Biochemist: The target is a VRR-NUC domain-containing protein from Enterococcus: MILEKDVESYFKKQIEKKGAWCPKWESPGTRGVPDRLVFLPEGRITVVEMKRPKGGVVSKSQKKIAEKLRDLGHSVWHCYSKEEADWLINTFEEMGWLQ

The starting nanobody, numbered sequentially, is: DVQLQESGGGSVQAGGSLTLSCTASGLVFDIYLAGWYRQAPGKERELIATISDLGDTIYKDSVQGRFIITRDNTGDNTKSTVTLQMNRLKPEDTAVYYCNTLLRRTGRETWGQGTRVTVSS

Here is the predicted structure of the unmutated complex.
């Protein structure tokens, strides 16, 4: 069984090898923020929510925060596996967002 | 498994618009990412637009603001459509366009056979 923390650690390690900085997002007083901020070259920022591969659930507060971010024009990515992490990172690479 | 069928390609003058469709059938509820790639003559295939199962999108800079990817999330478990609305087309957009999906459960990638777009001056 692969845990959420295993997917999160993998994503952080892989994307930071390619020139990103992927700190954990902590927001006291605001429930449901995504797990990770992703700072990309040339001033780009996105956010990623990690979910365990089996049984991962998006809470009401997470949905509210994601909606707010999307209304402001930001994407909120969900990532359920190492395979999804690889695809998301490859997508950023193909778009020219990573080194 | 999922089967993909592209349609909507054709010829158009520069400045015009086309809408490409990618109809997926089979286990469509399992699609995590869907995207459009294109391959111009003599060039490598390039990813130009991606949409997630939650509707989040990424665009290549060369198409940002001109192309719009959308995905039908109406709850029909047997078919799904991914659409690429292409506006203000340029001759540089001439290519064969392919849709592509990644299934969540298996990690399996599926490709369509492609649809040709020609943009004339």
């Amino acid at each position: 069984m692969i845990l959420e923390k295993d997917v999160e650690s993998y994503f952080k390690k892989q994307i930071e090898k390619k020139g990103a900085w992927c700190p954990k997002w902590e927001s006291p007083g605001t429930r449901g923020v995504p797990d990770r901020l992703v700072f990309l070259p040339e001033g780009r920022i996105t956010v990623v929510e990690m979910k365990r591969p089996k049984g991962g659930v998006v809470s009401k507060s997470q949905k509210k925060i994601a909606e707010k971010l999307r209304d402001l024009g930001h994407s909120v990515w969900h990532c359920y596996s190492k395979e999804e992490a690889d695809w998301l990172i490859n997508t950023f690479e193909e778009m020219g967002w990573l080194q | 498994d999922v089967q993909l069928q592209e349609s909507g390609g054709g010829s158009v003058q520069a400045g015009g618009s086309l809408t490409l469709s990618c109809t997926a059938s089979g286990l469509v509820f399992d699609i995590y990412l869907a995207g459009w790639y294109r391959q111009a003559p003599g060039k490598e295939r390039e990813l130009i637009a991606t949409i997630s199962d939650l509707g989040d999108t990424i665009y290549k800079d060369s198409v940002q603001g001109r192309f719009i990817i959308t995905r039908d999330n109406t709850g029909d478990n047997t078919k799904s459509t991914v659409t690429l609305q292409m506006n203000r087309l340029k001759p540089e957009d001439t290519a064969v366009y392919y849709c592509n999906t990644l299934l969540r459960r298996t990690g399996r990638e599926t490709w369509g056979q492609g649809t040709r777009v020609t943009v004339s001056s």

Structural biologist: All structures and binding effects here are computed predictions, not measurements.

Biochemist: The first trial changes binder leucine 33, which rests against target Trp87, to phenylalanine. Is that neutral for binding?

Structural biologist: Yes, it is predicted to be neutral, so the starting design remains the current lead. The ring lies against target Trp77 and Leu88 instead, perhaps an even trade, and binder Tyr37 gains a hydrogen bond to target Glu94.

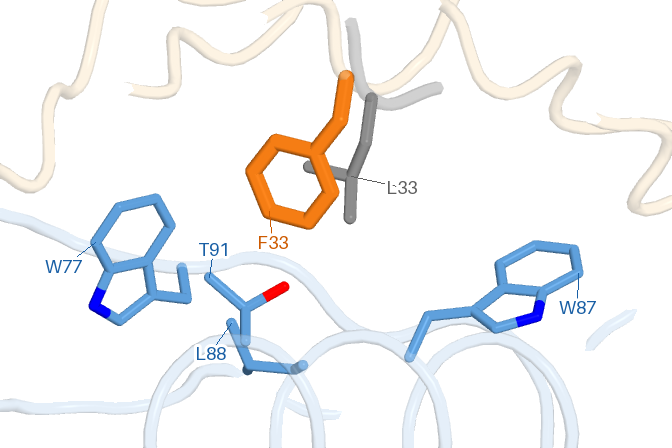
Binder leucine 33 (gray) to phenylalanine (orange), with target Trp77, Trp87 and Leu88 in blue. Dashes in these pictures mark polar contacts in a single prediction; only those that persist from model to model count as bonds in the text.

Biochemist: Binder Arg104 touches target Tyr80 and forms a salt bridge with Glu84. Does arginine 104 to lysine give the target a stronger partner?

Structural biologist: No, a weaker one is predicted. Lysine keeps only target Tyr80, and binder Glu109 leaves target Trp87. Positive charge alone apparently cannot replace arginine's longer reach.

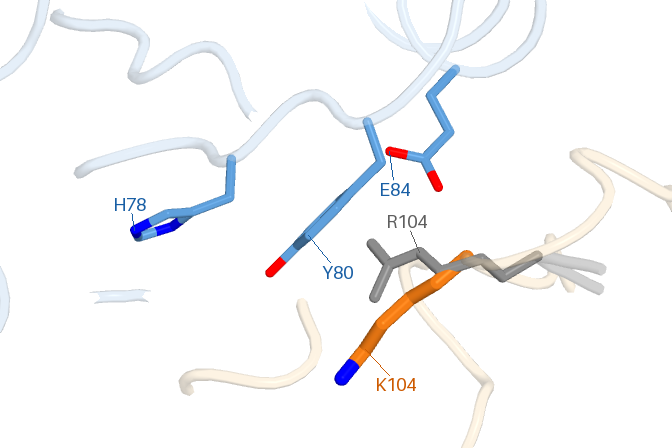
Binder arginine 104 to lysine, with target Tyr80 and Glu84.

Biochemist: Binder Ile58 sits among target Trp77, Phe92, Met95 and Trp97. Compare isoleucine 58 to methionine with the current lead: which binds more tightly?

Structural biologist: The variant, by prediction, and it becomes the current lead. Methionine keeps those neighbours and adds target Thr91, while binder Tyr37 hydrogen-bonds to target Glu94 and binder Thr50 meets target Met95. A flexible, unbranched chain probably fits this hydrophobic pocket better.

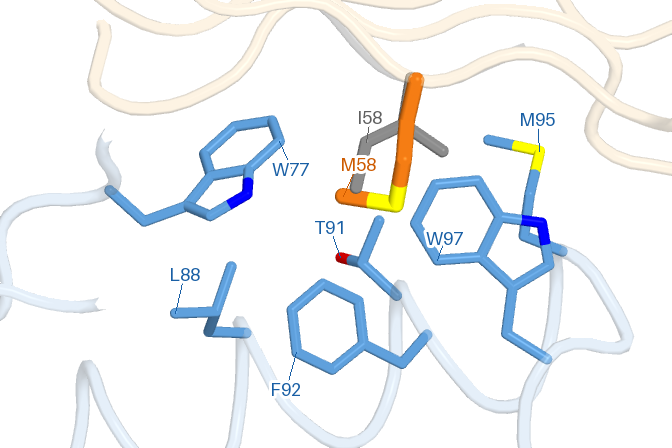
Binder isoleucine 58 to methionine, with target Trp77, Thr91 and Phe92.

Biochemist: In that same pocket, does methionine 58 to proline make the nanobody bind more tightly?

Structural biologist: No, predicted binding is far weaker. No reliable bound arrangement emerges, so contacts cannot explain it. Proline may underfill the pocket or distort the backbone.

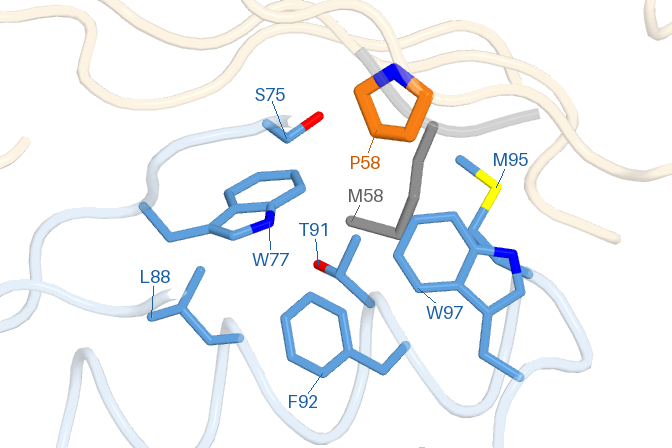
Binder methionine 58 to proline, with target Trp77, Phe92 and Met95.

Biochemist: Binder Leu54, in CDR2, leans on target His78. Give me a call on leucine 54 to glutamate: keep, cut or indifferent?

Structural biologist: Indifferent; predicted binding is flat, so leucine stays. Glutamate adds a hydrogen bond to target His78 and a salt bridge to Arg70, while binder Arg104 loses target Tyr80. The cost of stripping water from the charge may cancel the gains.

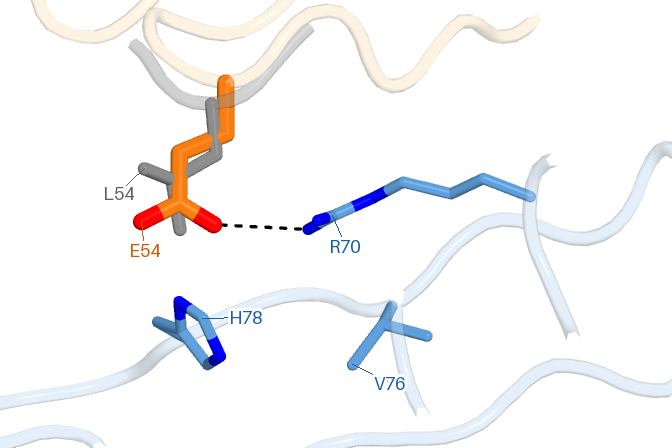
Binder leucine 54 to glutamate, with target Arg70 and His78.

Biochemist: The next trial combines threonine 57 to glutamine, tyrosine 59 to isoleucine and arginine 104 to tyrosine. Binder Thr57's backbone hydrogen-bonds to target Ser75, Tyr59 grazes target Met95 and Trp97, and Arg104 meets target Tyr80 and Glu84. Is the combination neutral?

Structural biologist: Yes, neutral as modelled, and it is not adopted. Gln57 and Ile59 only brush the target, while Tyr104 contacts target Lys54 and Tyr80. Binder Leu54 shifts from target His78 to Arg70, and binder Thr50 and Ser52 lose target Met95 and Trp77, respectively. New packing may offset the lost salt bridge, but the mutations' effects cannot be separated.

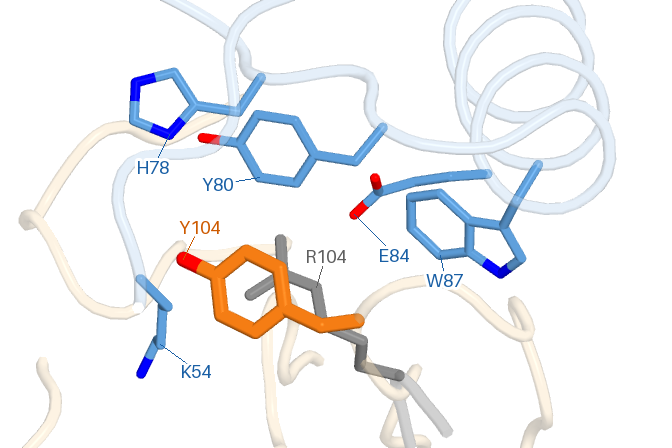
Binder arginine 104 to tyrosine, with target Lys54, Tyr80 and Glu84.

Biochemist: Binder Met58 touches target Thr91, Met95 and the pocket's aromatic rings. Does methionine 58 to leucine make a stronger partner?

Structural biologist: No, a weaker one in the predictions. Leucine retains target Trp77, Phe92 and Trp97 but misses Thr91 and Met95, suggesting that shape matters as well as hydrophobicity.

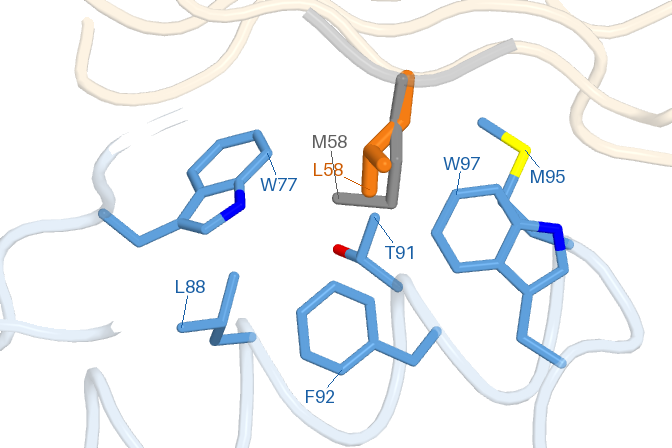
Binder methionine 58 to leucine, with target Trp77, Thr91 and Met95.

Biochemist: Binder Tyr32, in CDR1, hydrogen-bonds to the target's His78 backbone and lies against Glu84 and Trp87. Which binds more tightly, tyrosine 32 to phenylalanine or the current lead?

Structural biologist: Neither; the predictions look equivalent, and tyrosine stays. The ring keeps its packing, so the lost hydrogen bond seems to contribute little.

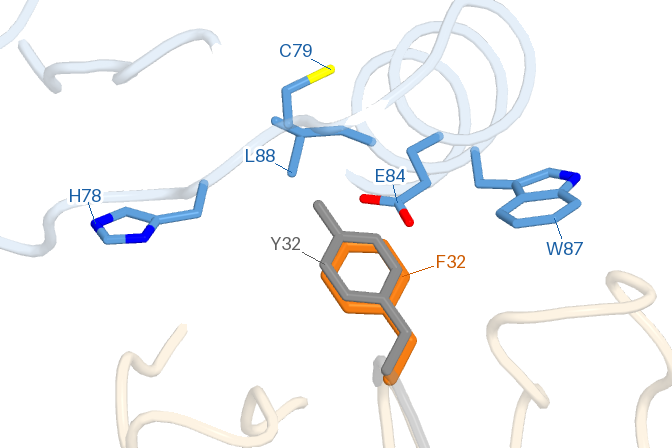
Binder tyrosine 32 to phenylalanine, with target His78, Glu84 and Trp87.

Biochemist: Arginine 104 to isoleucine changes the binder residue paired with target Glu84. Does this variant bind more tightly?

Structural biologist: No, less tightly, as computed. Isoleucine merely skims target Glu84 and Trp87, probably offering nothing to replace the salt bridge and the contact with Tyr80.

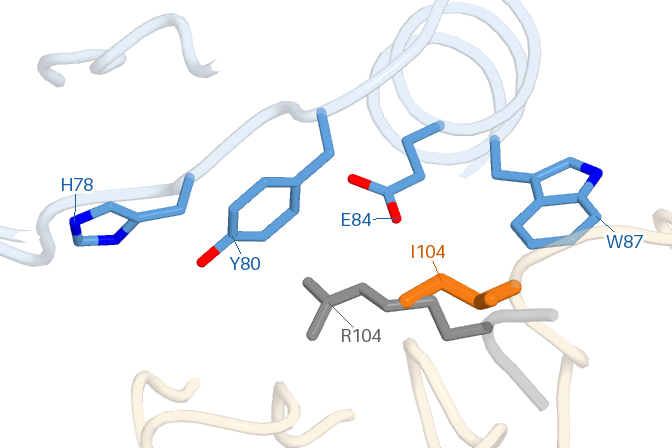
Binder arginine 104 to isoleucine, with target Tyr80, Glu84 and Trp87.

Biochemist: Back at the contact with target His78, what is your call on binder leucine 54 to tyrosine?

Structural biologist: Indifferent; expected binding is unchanged, and leucine remains. Tyrosine still touches target His78 and hydrogen-bonds to Tyr80, a bond that may be worth no more than one to water.

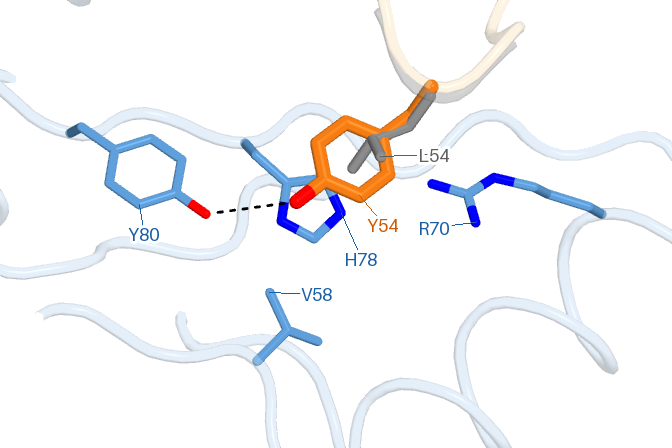
Binder leucine 54 to tyrosine, with target His78 and Tyr80.

Biochemist: Binder Thr57 has that backbone hydrogen bond to target Ser75. Is threonine 57 to valine neutral?

Structural biologist: Yes, neutral by prediction, so threonine stays. Valine makes the same bond, presumably because it does not depend on the side chain.

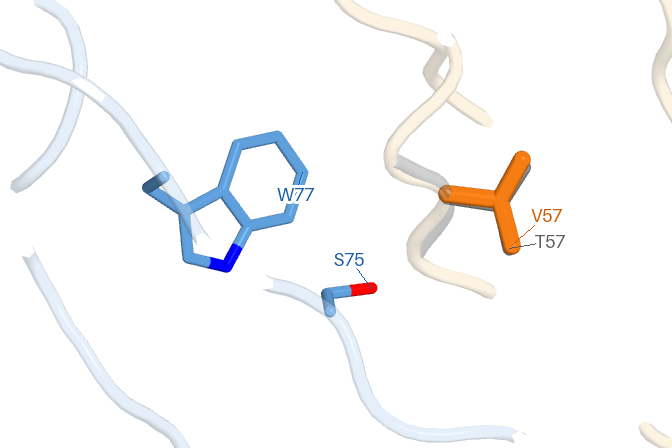
Binder threonine 57 to valine, with target Ser75 and Trp77.

Biochemist: Binder Asp56 forms a salt bridge with target Arg70, lies along Ser75 to Trp77, and hydrogen-bonds to Val76's backbone. Does aspartate 56 to glutamate make a stronger partner?

Structural biologist: No, an equivalent one is predicted, and aspartate stays. Glutamate preserves all those interactions, so the site appears to accept either acid.

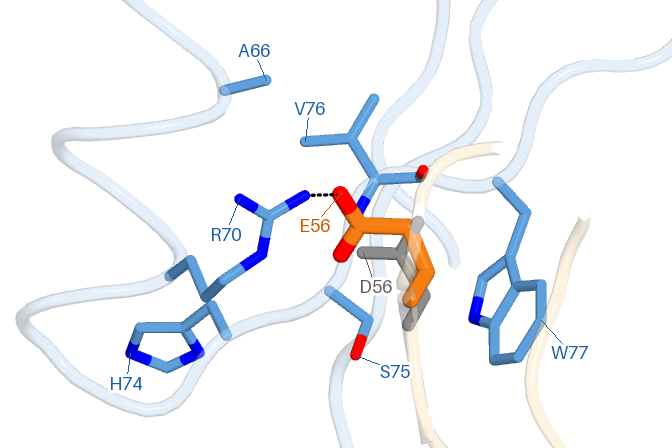
Binder aspartate 56 to glutamate, with target Arg70, Ser75 and Val76.

Biochemist: Binder Met58 nestles by target Trp77, Phe92 and Trp97. Compare methionine 58 to phenylalanine with the current lead: which binds more tightly?

Structural biologist: The current lead, by a large predicted margin. The variant has no trustworthy placement from which to read contacts; its rigid ring may be too bulky for the pocket.

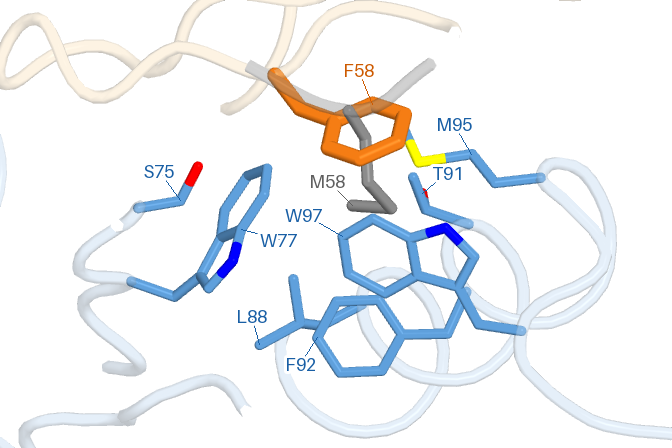
Binder methionine 58 to phenylalanine, with target Trp77, Phe92 and Trp97.

Biochemist: Binder Tyr59 grazes target Met95 and Trp97. Does tyrosine 59 to phenylalanine tighten binding?

Structural biologist: No, modelled binding is just as tight, and the current lead stands. Phenylalanine makes the same glancing contacts, so the hydroxyl looks dispensable.

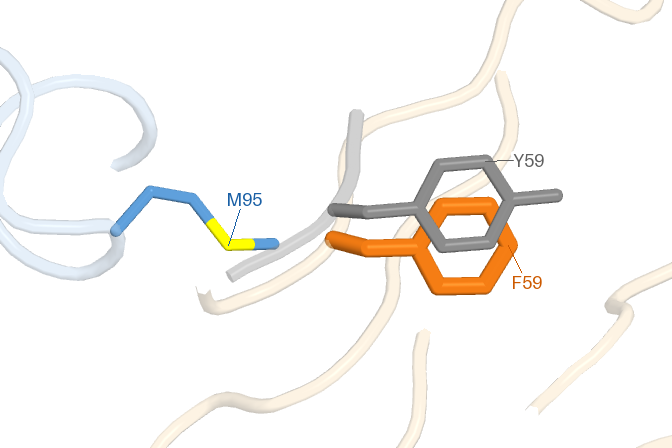
Binder tyrosine 59 to phenylalanine, with target Met95.

Biochemist: Now come tyrosine 32 to phenylalanine, tyrosine 59 to proline and leucine 102 to phenylalanine together. Binder Tyr32 meets target His78, Glu84 and Trp87, Tyr59 skims target Met95 and Trp97, and Leu102 rests on target Trp87. Keep, cut or indifferent?

Structural biologist: Cut; predicted binding worsens sharply. Phe32 holds only target Glu84, Pro59 brushes target Met95, and Phe102 stays on target Trp87. Binder Thr50 loses target Met95, and binder Lys60 loses its hydrogen bond to target Glu94's backbone. Proline may disturb the stretch around binder Met58, but only the position 32 mutation has its own trial, so blame is uncertain.

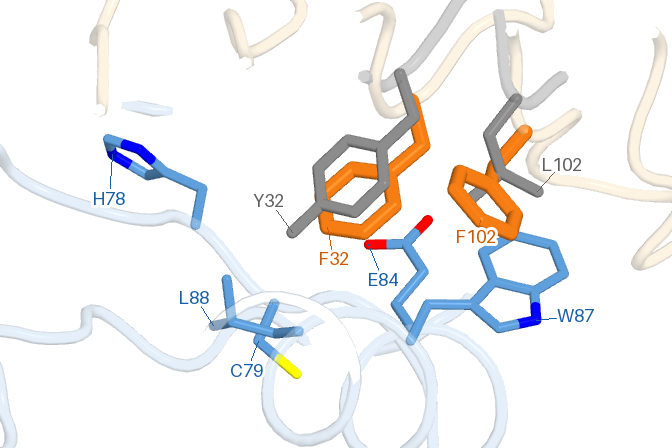
Binder tyrosine 32 and leucine 102, each to phenylalanine, with target His78, Glu84 and Trp87.

Biochemist: Binder Leu102, in CDR3, contacts target Trp87. Is leucine 102 to tryptophan neutral?

Structural biologist: No, it is predicted to be beneficial and joins the current lead. Tryptophan keeps target Trp87 and reaches Glu83 and Glu84, while binder Leu33 picks up target Thr91. The broad ring probably helps by covering more of this helix.

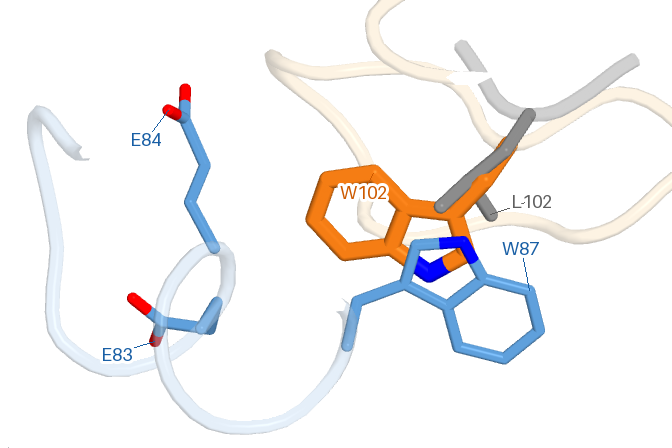
Binder leucine 102 to tryptophan, with target Glu83, Glu84 and Trp87.

Biochemist: Take leucine 33 to phenylalanine, leucine 54 to glutamate and tyrosine 59 to asparagine together. Binder Leu33 touches target Trp87 and Thr91, Leu54 target His78, and Tyr59, faintly, target Met95 and Trp97. Does the target get a stronger partner?

Structural biologist: Yes, a stronger one by prediction, and all three carry forward. Phe33 spans target Trp77, Trp87 and Leu88, Glu54 pairs with target Arg70 and hydrogen-bonds to His78, and Asn59 stays peripheral. Binder Tyr32 gains target Trp87, binder Leu47 and Thr50 leave target Thr91, and binder Asp56 loses its bond to target Val76. The first two mutations look neutral singly in earlier leads and the third never appears alone, so none can take the credit.

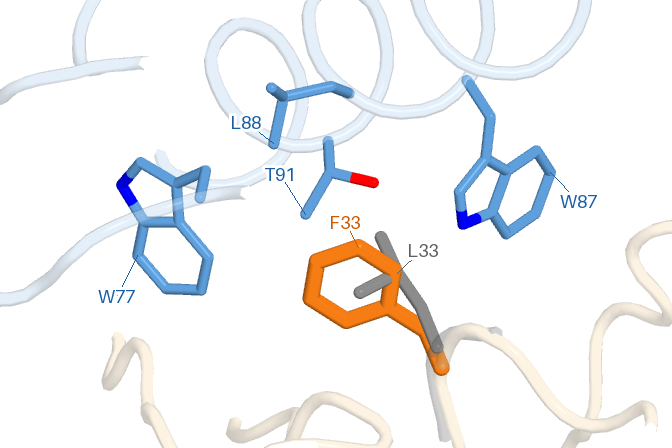
Binder leucine 33 to phenylalanine, with target Trp77, Trp87 and Leu88.

Biochemist: Binder Asp56 still pairs with target Arg70 and touches Ser75 and Trp77. Which binds more tightly, aspartate 56 to serine or the current lead?

Structural biologist: The current lead is predicted to. Serine keeps target Ser75 and Trp77 and hydrogen-bonds to Arg70 and Val76's backbone, while binder Thr57 regains its bond to target Ser75. These apparently cannot replace the salt bridge.

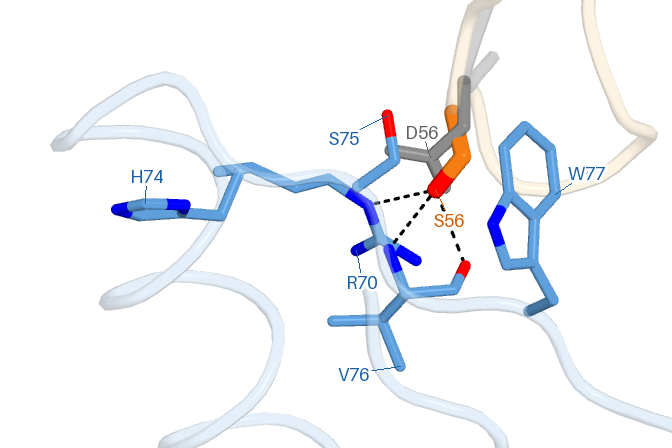
Binder aspartate 56 to serine, with target Arg70, Ser75 and Val76.

Biochemist: Which design is best overall?

Structural biologist: The nanobody carrying Phe33, Glu54, Met58, Asn59 and Trp102, predicted to bind far better than the start: DVQLQESGGGSVQAGGSLTLSCTASGLVFDIYFAGWYRQAPGKERELIATISDEGDTMNKDSVQGRFIITRDNTGDNTKSTVTLQMNRLKPEDTAVYYCNTWLRRTGRETWGQGTRVTVSS

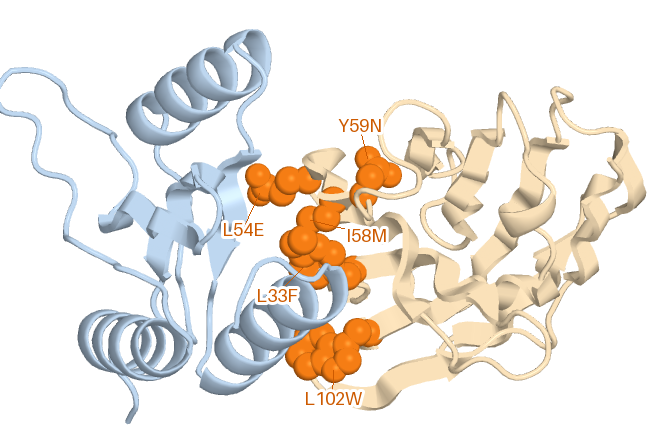
The final complex, with the target pale blue, the binder pale orange and mutated side chains as orange spheres.

Biochemist: What does this target want from a binder?

Structural biologist: The predictions favor well-fitted hydrophobic side chains: flexible methionine at binder position 58, in the target's Trp77, Phe92 and Trp97 pocket, and broad tryptophan at binder position 102, against target Trp87. Around them, they favor an acid at binder position 56 for target Arg70 and arginine at 104 for target Glu84. Binder Phe33, Glu54 and Asn59 are supported only as a set, while positions 32, 57 and 59 tolerate conservative swaps.

They disfavor proline or phenylalanine at binder position 58 most strongly, along with the combination containing Pro59. Branched side chains at 58, serine at 56, and lysine or isoleucine at 104 are also expected to bind less well.